The target is 1D-myo-inositol 2-acetamido-2-deoxy-alpha-D-glucopyranoside deacetylase, or possibly one domain of it. The site is formed mostly by loops, with a few helical residues, and carries many acidic and aromatic side chains. The binder is a nanobody, and both chains are numbered sequentially, without an antibody numbering scheme.

Target sequence: MNKKKVLVIVAHPDDETIWMGGTLFRNKNKWDTTIISLCRKDDSDRAPKFFKVCQEYNAKGFMSNLEDEELSPVELSQVIARIKKFAGKEYDYIFTHGKNGEYGHKRHIDTHNAVKKMLEDKSLKSKNVLFFAYTQVNAPKTDTGFDCYVDTNADKFISLNKIESLRKKEMIKMIYGFQNNGFEERNSRDKEAFNLS

Starting nanobody: QVQLVETGGGLVQPGGSLRLSCAASGFNIGSYPMGWARQVPGKGLEWVSYITRKGKGLYQDSVKGRFTISRDNAKSTVYLQMNSLKPEDTAVYYCATGFGPIPGRVFGSSWGQGTQVTVSS

Predicted starting complex, target first:
Amino acid sequence: MNKKKVLVIVAHPDDETIWMGGTLFRNKNKWDTTIISLCRKDDSDRAPKFFKVCQEYNAKGFMSNLEDEELSPVELSQVIARIKKFAGKEYDYIFTHGKNGEYGHKRHIDTHNAVKKMLEDKSLKSKNVLFFAYTQVNAPKTDTGFDCYVDTNADKFISLNKIESLRKKEMIKMIYGFQNNGFEERNSRDKEAFNLS
Amino acid sequence: QVQLVETGGGLVQPGGSLRLSCAASGFNIGSYPMGWARQVPGKGLEWVSYITRKGKGLYQDSVKGRFTISRDNAKSTVYLQMNSLKPEDTAVYYCATGFGPIPGRVFGSSWGQGTQVTVSS
């Protein structure tokens, strides 16, 4: 058994693809991957699509129902408990949201903080820890102003080849069903970036 | 192709009412929080109200009690009922899908082109 043991912890079904879908596709036959989406288990449209996307990555998918409607504050211990339900204790790689939550989404930041706490108290261990490394660009027009670009100061960059880029967009458009030129497609870049912990 | 088209704006006297409609096409609005933001002259874009996937409305403090958001998923339409309008409510109102406030700003996956609301005596 020579596959790397990998954990991906994201707030929403789509984040695994928007921020690292090319990396997941590139490694789908080399990694033993578990993907946890903390929100949207009760979303009867999005949840089945998440599991289908996990199948395309040869990954085991798990979902929880972390609060995602009102965006009320949540206790860090409750976020940790949801992760512990599905995660093992030790991995070769862990991927999760950056400290900035990419565009400031509260559940992205909550996820980052929970994983960071678990690493600090050693309830979760990994040889390598990678945080998504993206920054916002504020657009002044009818664009959302929330488009994210790779952080040029990131520790690690992955340039996607044509096949990887196509597969990433296919997950977004054909499986998740997001529309052309929506936020999810525009932010599914041909380059992926990570900060090492 | 995602489209959001706002209607129902216009000129109204203080204390009056307007009902904004947002007709959506090209996607299933039932899978998304939907919302309204406004552009007040000389200010940035600010959130007004959004409605969760489960139908709960949330409101900016300045409009709470006066505005009501609702959705009709079968008609792919979101509504904003605006009562007791004040001159400070004068703005271009935008509908958005995937809507949510974030620190200092508002987020939406896709936006309409807006409808003008003018409250003036």

All structures and outcomes here are computational predictions, and none has been confirmed by experiment. At the start, the binder's CDR2 loop faces target Asp42, Asp43, Glu69 and Glu70, while CDR3 lies against target Tyr103, Phe146 and Phe183. Each trial modifies the working design, the best so far, and is compared with it.

Trial 1 puts lysine in place of Leu58, a CDR2 residue resting against target Glu70. The mutation is computed to be unfavorable and is dropped. The binder can no longer be placed reliably, so there is no evidence that the lysine pairs with the nearby acid.

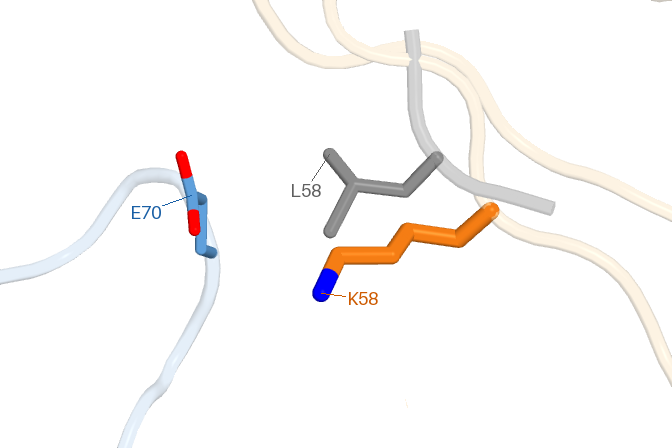
Lysine in place of Leu58 near target Glu70, with the old side chain gray, the new one orange and the target blue. Each close-up shows one of several predicted models, with close polar atoms joined by dashes; a bond that most other predictions lack is treated as absent in the text.

Trial 2 alters CDR3 with alanine in place of Arg105, aspartate in place of Ser109 and glycine in place of Ser110. Arg105 contacts target Phe146 and the Gly145 backbone, Ser109 hydrogen-bonds to target Glu184, and Ser110 grazes target Gly182. This set is computed to be strongly unfavorable and yields no dependable complex. Repulsion between the aspartate and target Glu184 is plausible, but the mutations cannot be separated.

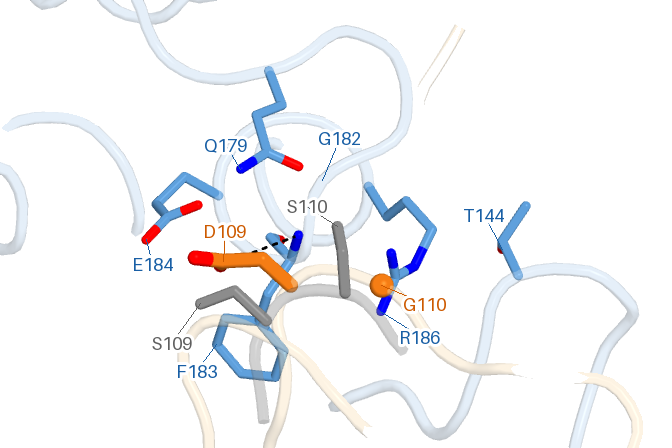
Aspartate in place of Ser109 and glycine in place of Ser110, near target Gly182, Phe183 and Glu184.

Trial 3 introduces methionine in place of Phe27 in CDR1 and aspartate in place of Gly108 in CDR3. Phe27 lightly touches target Gln179, and Gly108 brushes target Thr144 and Phe146. The pair is computed to be unfavorable. The resulting arrangement is too uncertain to suggest a cause.

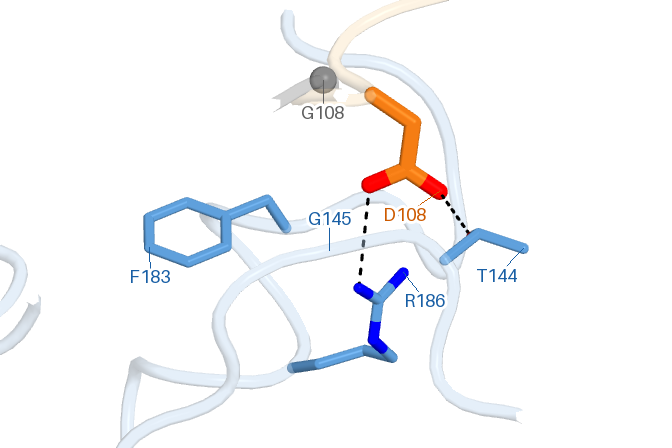
Aspartate in place of Gly108, near target Thr144, Gly145, Phe183 and Arg186.

Trial 4 combines serine in place of both Gly26 and Pro33 in CDR1 with arginine in place of Pro101 in CDR3. Neither CDR1 residue has a consistent contact, and Pro101 just reaches target Leu71. The combination is computed to be favorable and becomes the working design. Arg101 forms a salt bridge with target Glu184, hydrogen-bonds to target Tyr103 and lies against that ring and target His105. Elsewhere, the binder gains hydrogen bonds to target Arg40 and Glu69 and loses some contacts with target Glu70 and Gly145. A long, positive side chain plausibly suits this mix of rings and an acid, although the serines, still without consistent contacts, may contribute through loop shape.

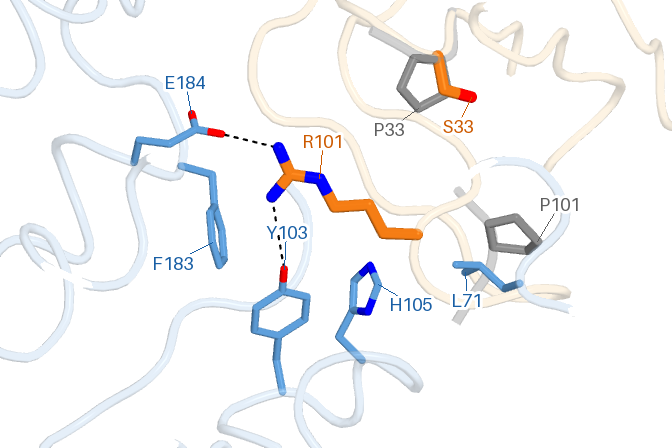
Arginine in place of Pro101 and serine in place of Pro33, with the old binder overlaid on the new pose and target Tyr103, His105 and Glu184 shown.

Trial 5 puts lysine in place of Arg105, which lies against target Phe146. Computed to be favorable, the mutation joins the working design. Lysine keeps both the charge and the packing, so the contacts do not explain the gain.

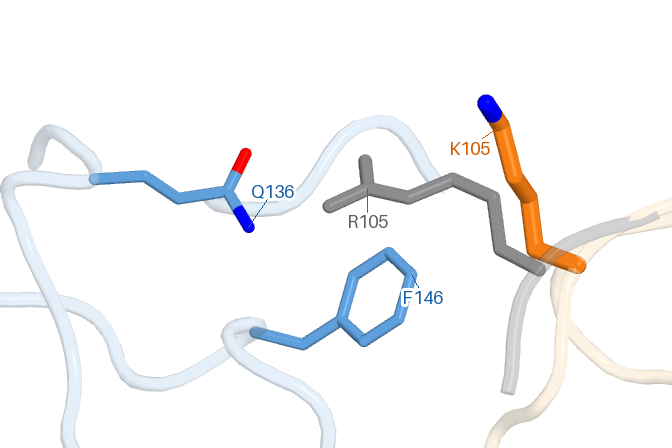
Lysine in place of Arg105, near target Gln136 and Phe146.

Trial 6 tests asparagine in place of Gly100 and arginine in place of Gly108, both in CDR3. Gly100 grazes target Leu71, and Gly108 now has no stable partner. The result is computed to be strongly unfavorable. Asn100 makes only glancing contacts, Arg108 bonds through its backbone to target Arg186, and binder Ser31 trades a hydrogen bond to target Arg40 for one to Asp45. The loop may need the small size or flexibility of at least one glycine.

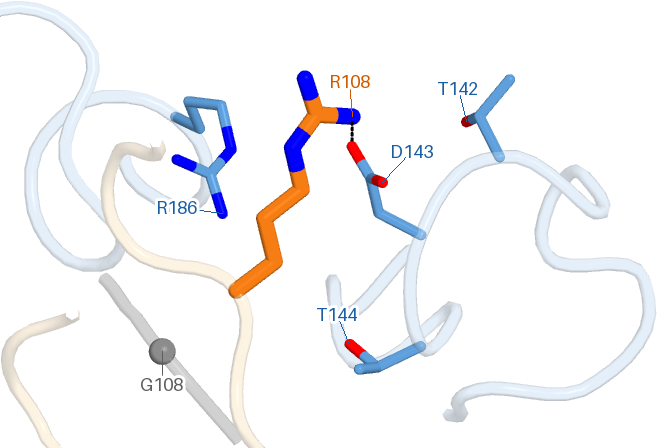
Arginine in place of Gly108, with the old binder overlaid on the new pose, near target Asp143, Thr144 and Arg186.

Trial 7 has tyrosine in place of Phe107 and glycine in place of Ser109. Phe107, in CDR3, sits against target Tyr103, Phe146 and Phe183, while Ser109 hydrogen-bonds to target Glu184 and the Phe183 backbone. Together they are computed to be strongly unfavorable. Tyr107 loses contact with target Tyr103, and Gly109 exchanges both bonds for a backbone bond to target Arg186. The added hydroxyl may fit poorly among the rings, the serine's bonds may be missed, or both.

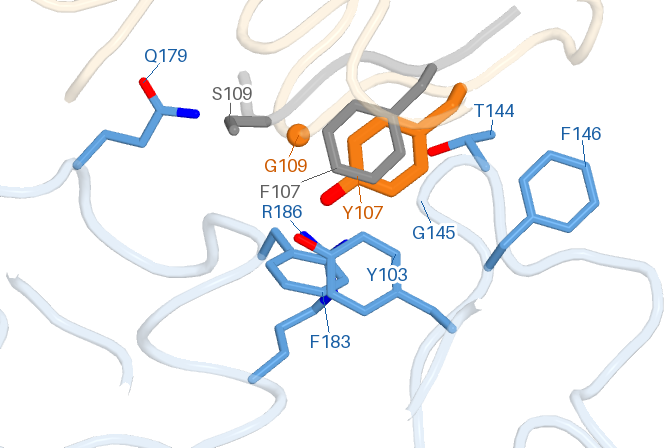
Tyrosine in place of Phe107 and glycine in place of Ser109, near target Tyr103, Phe146, Phe183 and Arg186.

Trial 8 brings phenylalanine in place of Gly100, leucine in place of Phe107 and threonine in place of Ser110. The old residues respectively graze target Leu71, contact the target's three aromatic rings and hydrogen-bond to target Gln179. The set is computed to be unfavorable. Phe100 meets target Tyr103 and His105, and Leu107 retains the aromatic partners, but Thr110 lacks the hydrogen bond. CDR1 also loses contacts with target Arg40 and Phe178, suggesting that the added packing comes at a cost elsewhere.

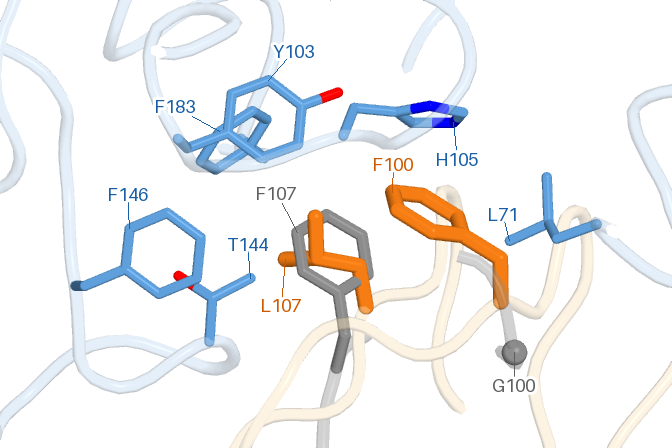
Leucine in place of Phe107 and phenylalanine in place of Gly100, near target Tyr103, His105, Phe146 and Phe183.

Trial 9 puts serine in place of Gly30 in CDR1 and isoleucine in place of Leu58, neither of which consistently touches the target at this stage. The pair is computed to be favorable and is carried forward. Ser30 only brushes target Asp45, and Ile58 has no stable partner. However, binder Phe27 and Tyr32 gain contacts with target Gln179, and Ser31 gains a hydrogen bond to target Asp45. The benefit may be indirect, through a better seated CDR1, and cannot be assigned to either mutation.

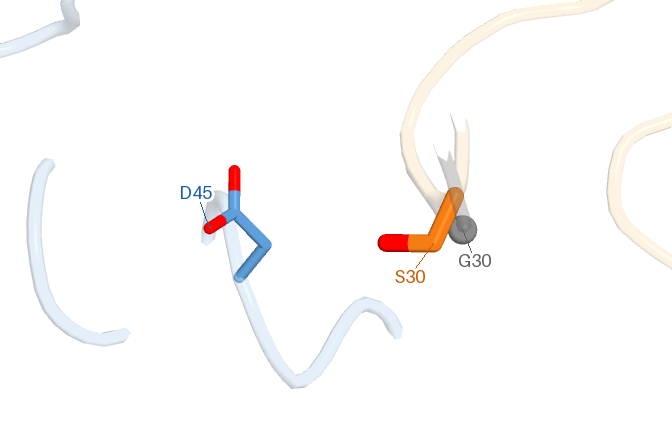
Serine in place of Gly30, near target Asp45.

Trial 10 uses leucine in place of Phe27, proline in place of Ser31 and isoleucine in place of Arg101. Phe27 rests on target Gln179, Ser31 hydrogen-bonds to target Arg40, Asp43 and Asp45, and Arg101 engages target His105 and Glu184. The outcome is computed to be unfavorable. Pro31 merely packs against target Asp45, and the other two new residues make faint contacts. Losing the hydrogen bonds and salt bridge probably contributes.

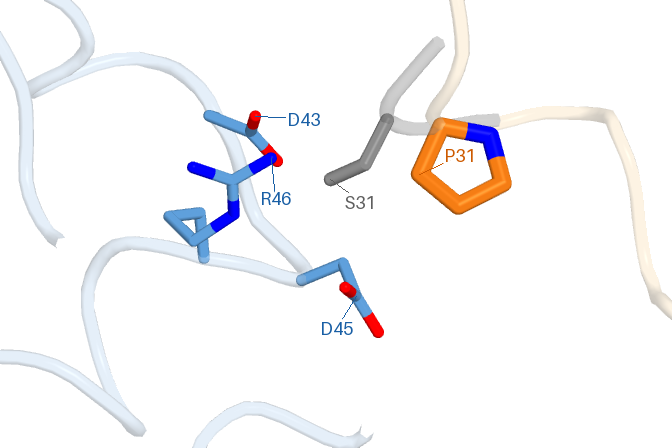
Proline in place of Ser31, near target Asp43, Asp45 and Arg46.

Trial 11 puts valine in place of Thr97, a CDR3 residue in slight contact with target Gln179. This mutation is computed to be strongly unfavorable. Val97 makes no consistent contact, and CDR1 loses hydrogen bonds to target Arg40, Asp45 and Gln179. Because the side chains are similar in size, the threonine hydroxyl may help position the loops.

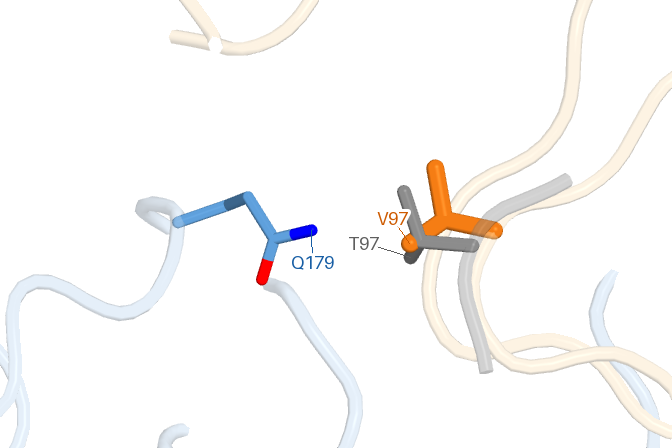
Valine in place of Thr97, near target Gln179.

Trial 12 combines lysine in place of Arg53, isoleucine in place of Arg101 and tryptophan in place of Phe107. Arg53, in CDR2, forms salt bridges with target Asp42, Asp43 and Glu69 despite lying near target Arg40. Arg101 pairs with target Glu184, and Phe107 contacts the aromatic cluster. The set is computed to be strongly unfavorable, leaving no reliable binding geometry. Lysine may bridge several acids less well than arginine, though either other mutation could be responsible.

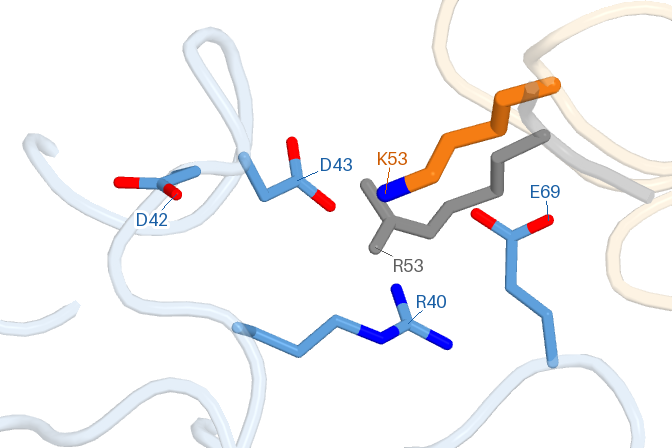
Lysine in place of Arg53, near target Arg40, Asp42, Asp43 and Glu69.

Trial 13 introduces tyrosine in place of Thr52, glutamate in place of Arg53 and leucine in place of Arg101. Thr52, in CDR2, hydrogen-bonds to target Glu69, and both arginines hold their salt bridges. These mutations are computed to be strongly unfavorable. No trustworthy complex emerges, plausibly because two positive charges disappear and a negative one faces the target's acids.

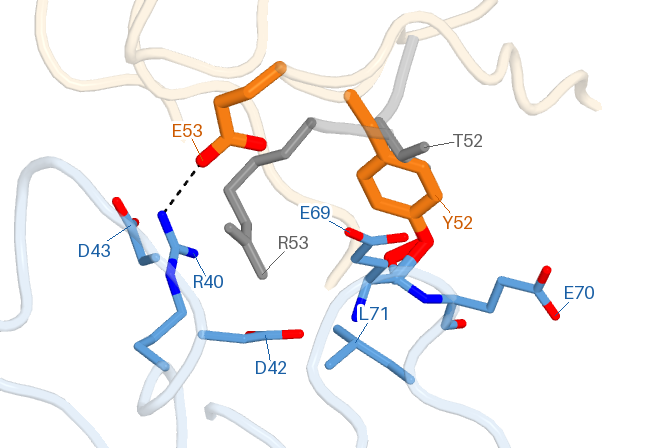
Glutamate in place of Arg53 and tyrosine in place of Thr52, near target Asp42, Asp43, Glu69 and Glu70.

Trial 14 pairs tryptophan in place of Phe107, at the aromatic cluster, with aspartate in place of Ser109, which bonds to target Phe183 and Glu184. The effect is computed to be strongly unfavorable. Trp107 keeps the same partners, but Asp109 loses both bonds and sits close to target Glu184. Charge repulsion is a likely factor, although the larger ring may also matter.

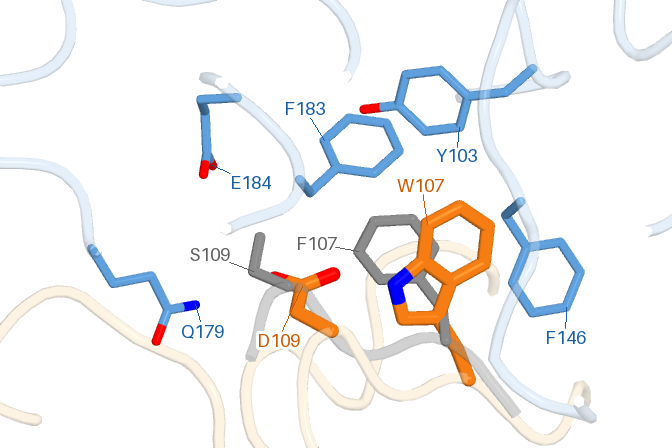
Tryptophan in place of Phe107 and aspartate in place of Ser109, near target Tyr103, Phe146, Phe183 and Glu184.

Trial 15 puts valine in place of Ile102, a CDR3 residue nestled against target Tyr103, Gly104, His105 and Phe146. Shortening it is computed to be strongly unfavorable. Val102 retains only target Tyr103, which suggests that isoleucine's extra carbon is needed to fill the space.

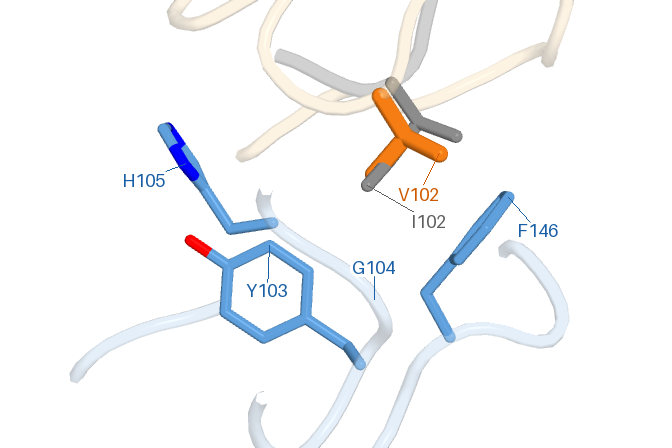
Valine in place of Ile102, near target Tyr103, Gly104, His105 and Phe146.

The best design overall is the working design from trial 9, computed to be far more favorable than the start and with a confidently predicted interface. Its new residues are Ser26, Ser30, Ser33, Ile58, Arg101 and Lys105.

Final nanobody: QVQLVETGGGLVQPGGSLRLSCAASSFNISSYSMGWARQVPGKGLEWVSYITRKGKGIYQDSVKGRFTISRDNAKSTVYLQMNSLKPEDTAVYYCATGFGRIPGKVFGSSWGQGTQVTVSS

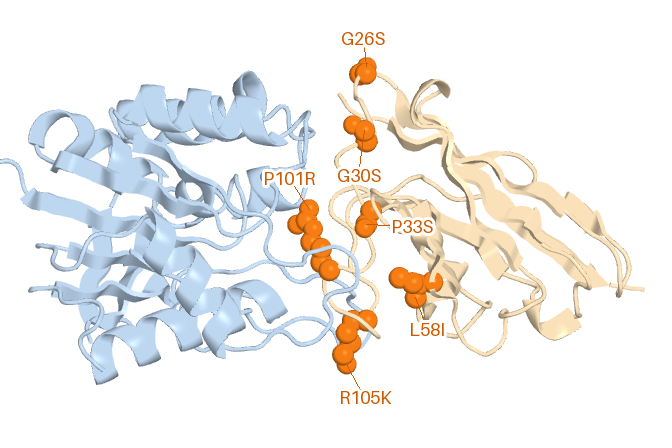
The final complex, with the target pale blue, the binder pale orange and side chains that differ from the start as orange spheres.

For this target, the predictions favor positive side chains facing its acids: binder Arg53, Lys54 and Lys56 at the patch of target Asp42, Asp43, Glu69 and Glu70, and Arg101 at target Glu184. They favor closely fitted hydrophobic residues, binder Ile102 and Phe107, at the cluster of target Tyr103, Phe146 and Phe183, with lysine preferred to arginine at binder position 105. Hydroxyl-bearing binder residues Ser31, Tyr32, Thr52 and Ser109 supply hydrogen bonds, and Thr97 appears to support the interface indirectly. Single mutations argue against lysine at binder position 58 and valine at 97 or 102. Combined mutations argue, less directly, against acids at 53 or 109, aliphatic residues at 101, replacement of Phe107 and enlargement of Gly100 or Gly108.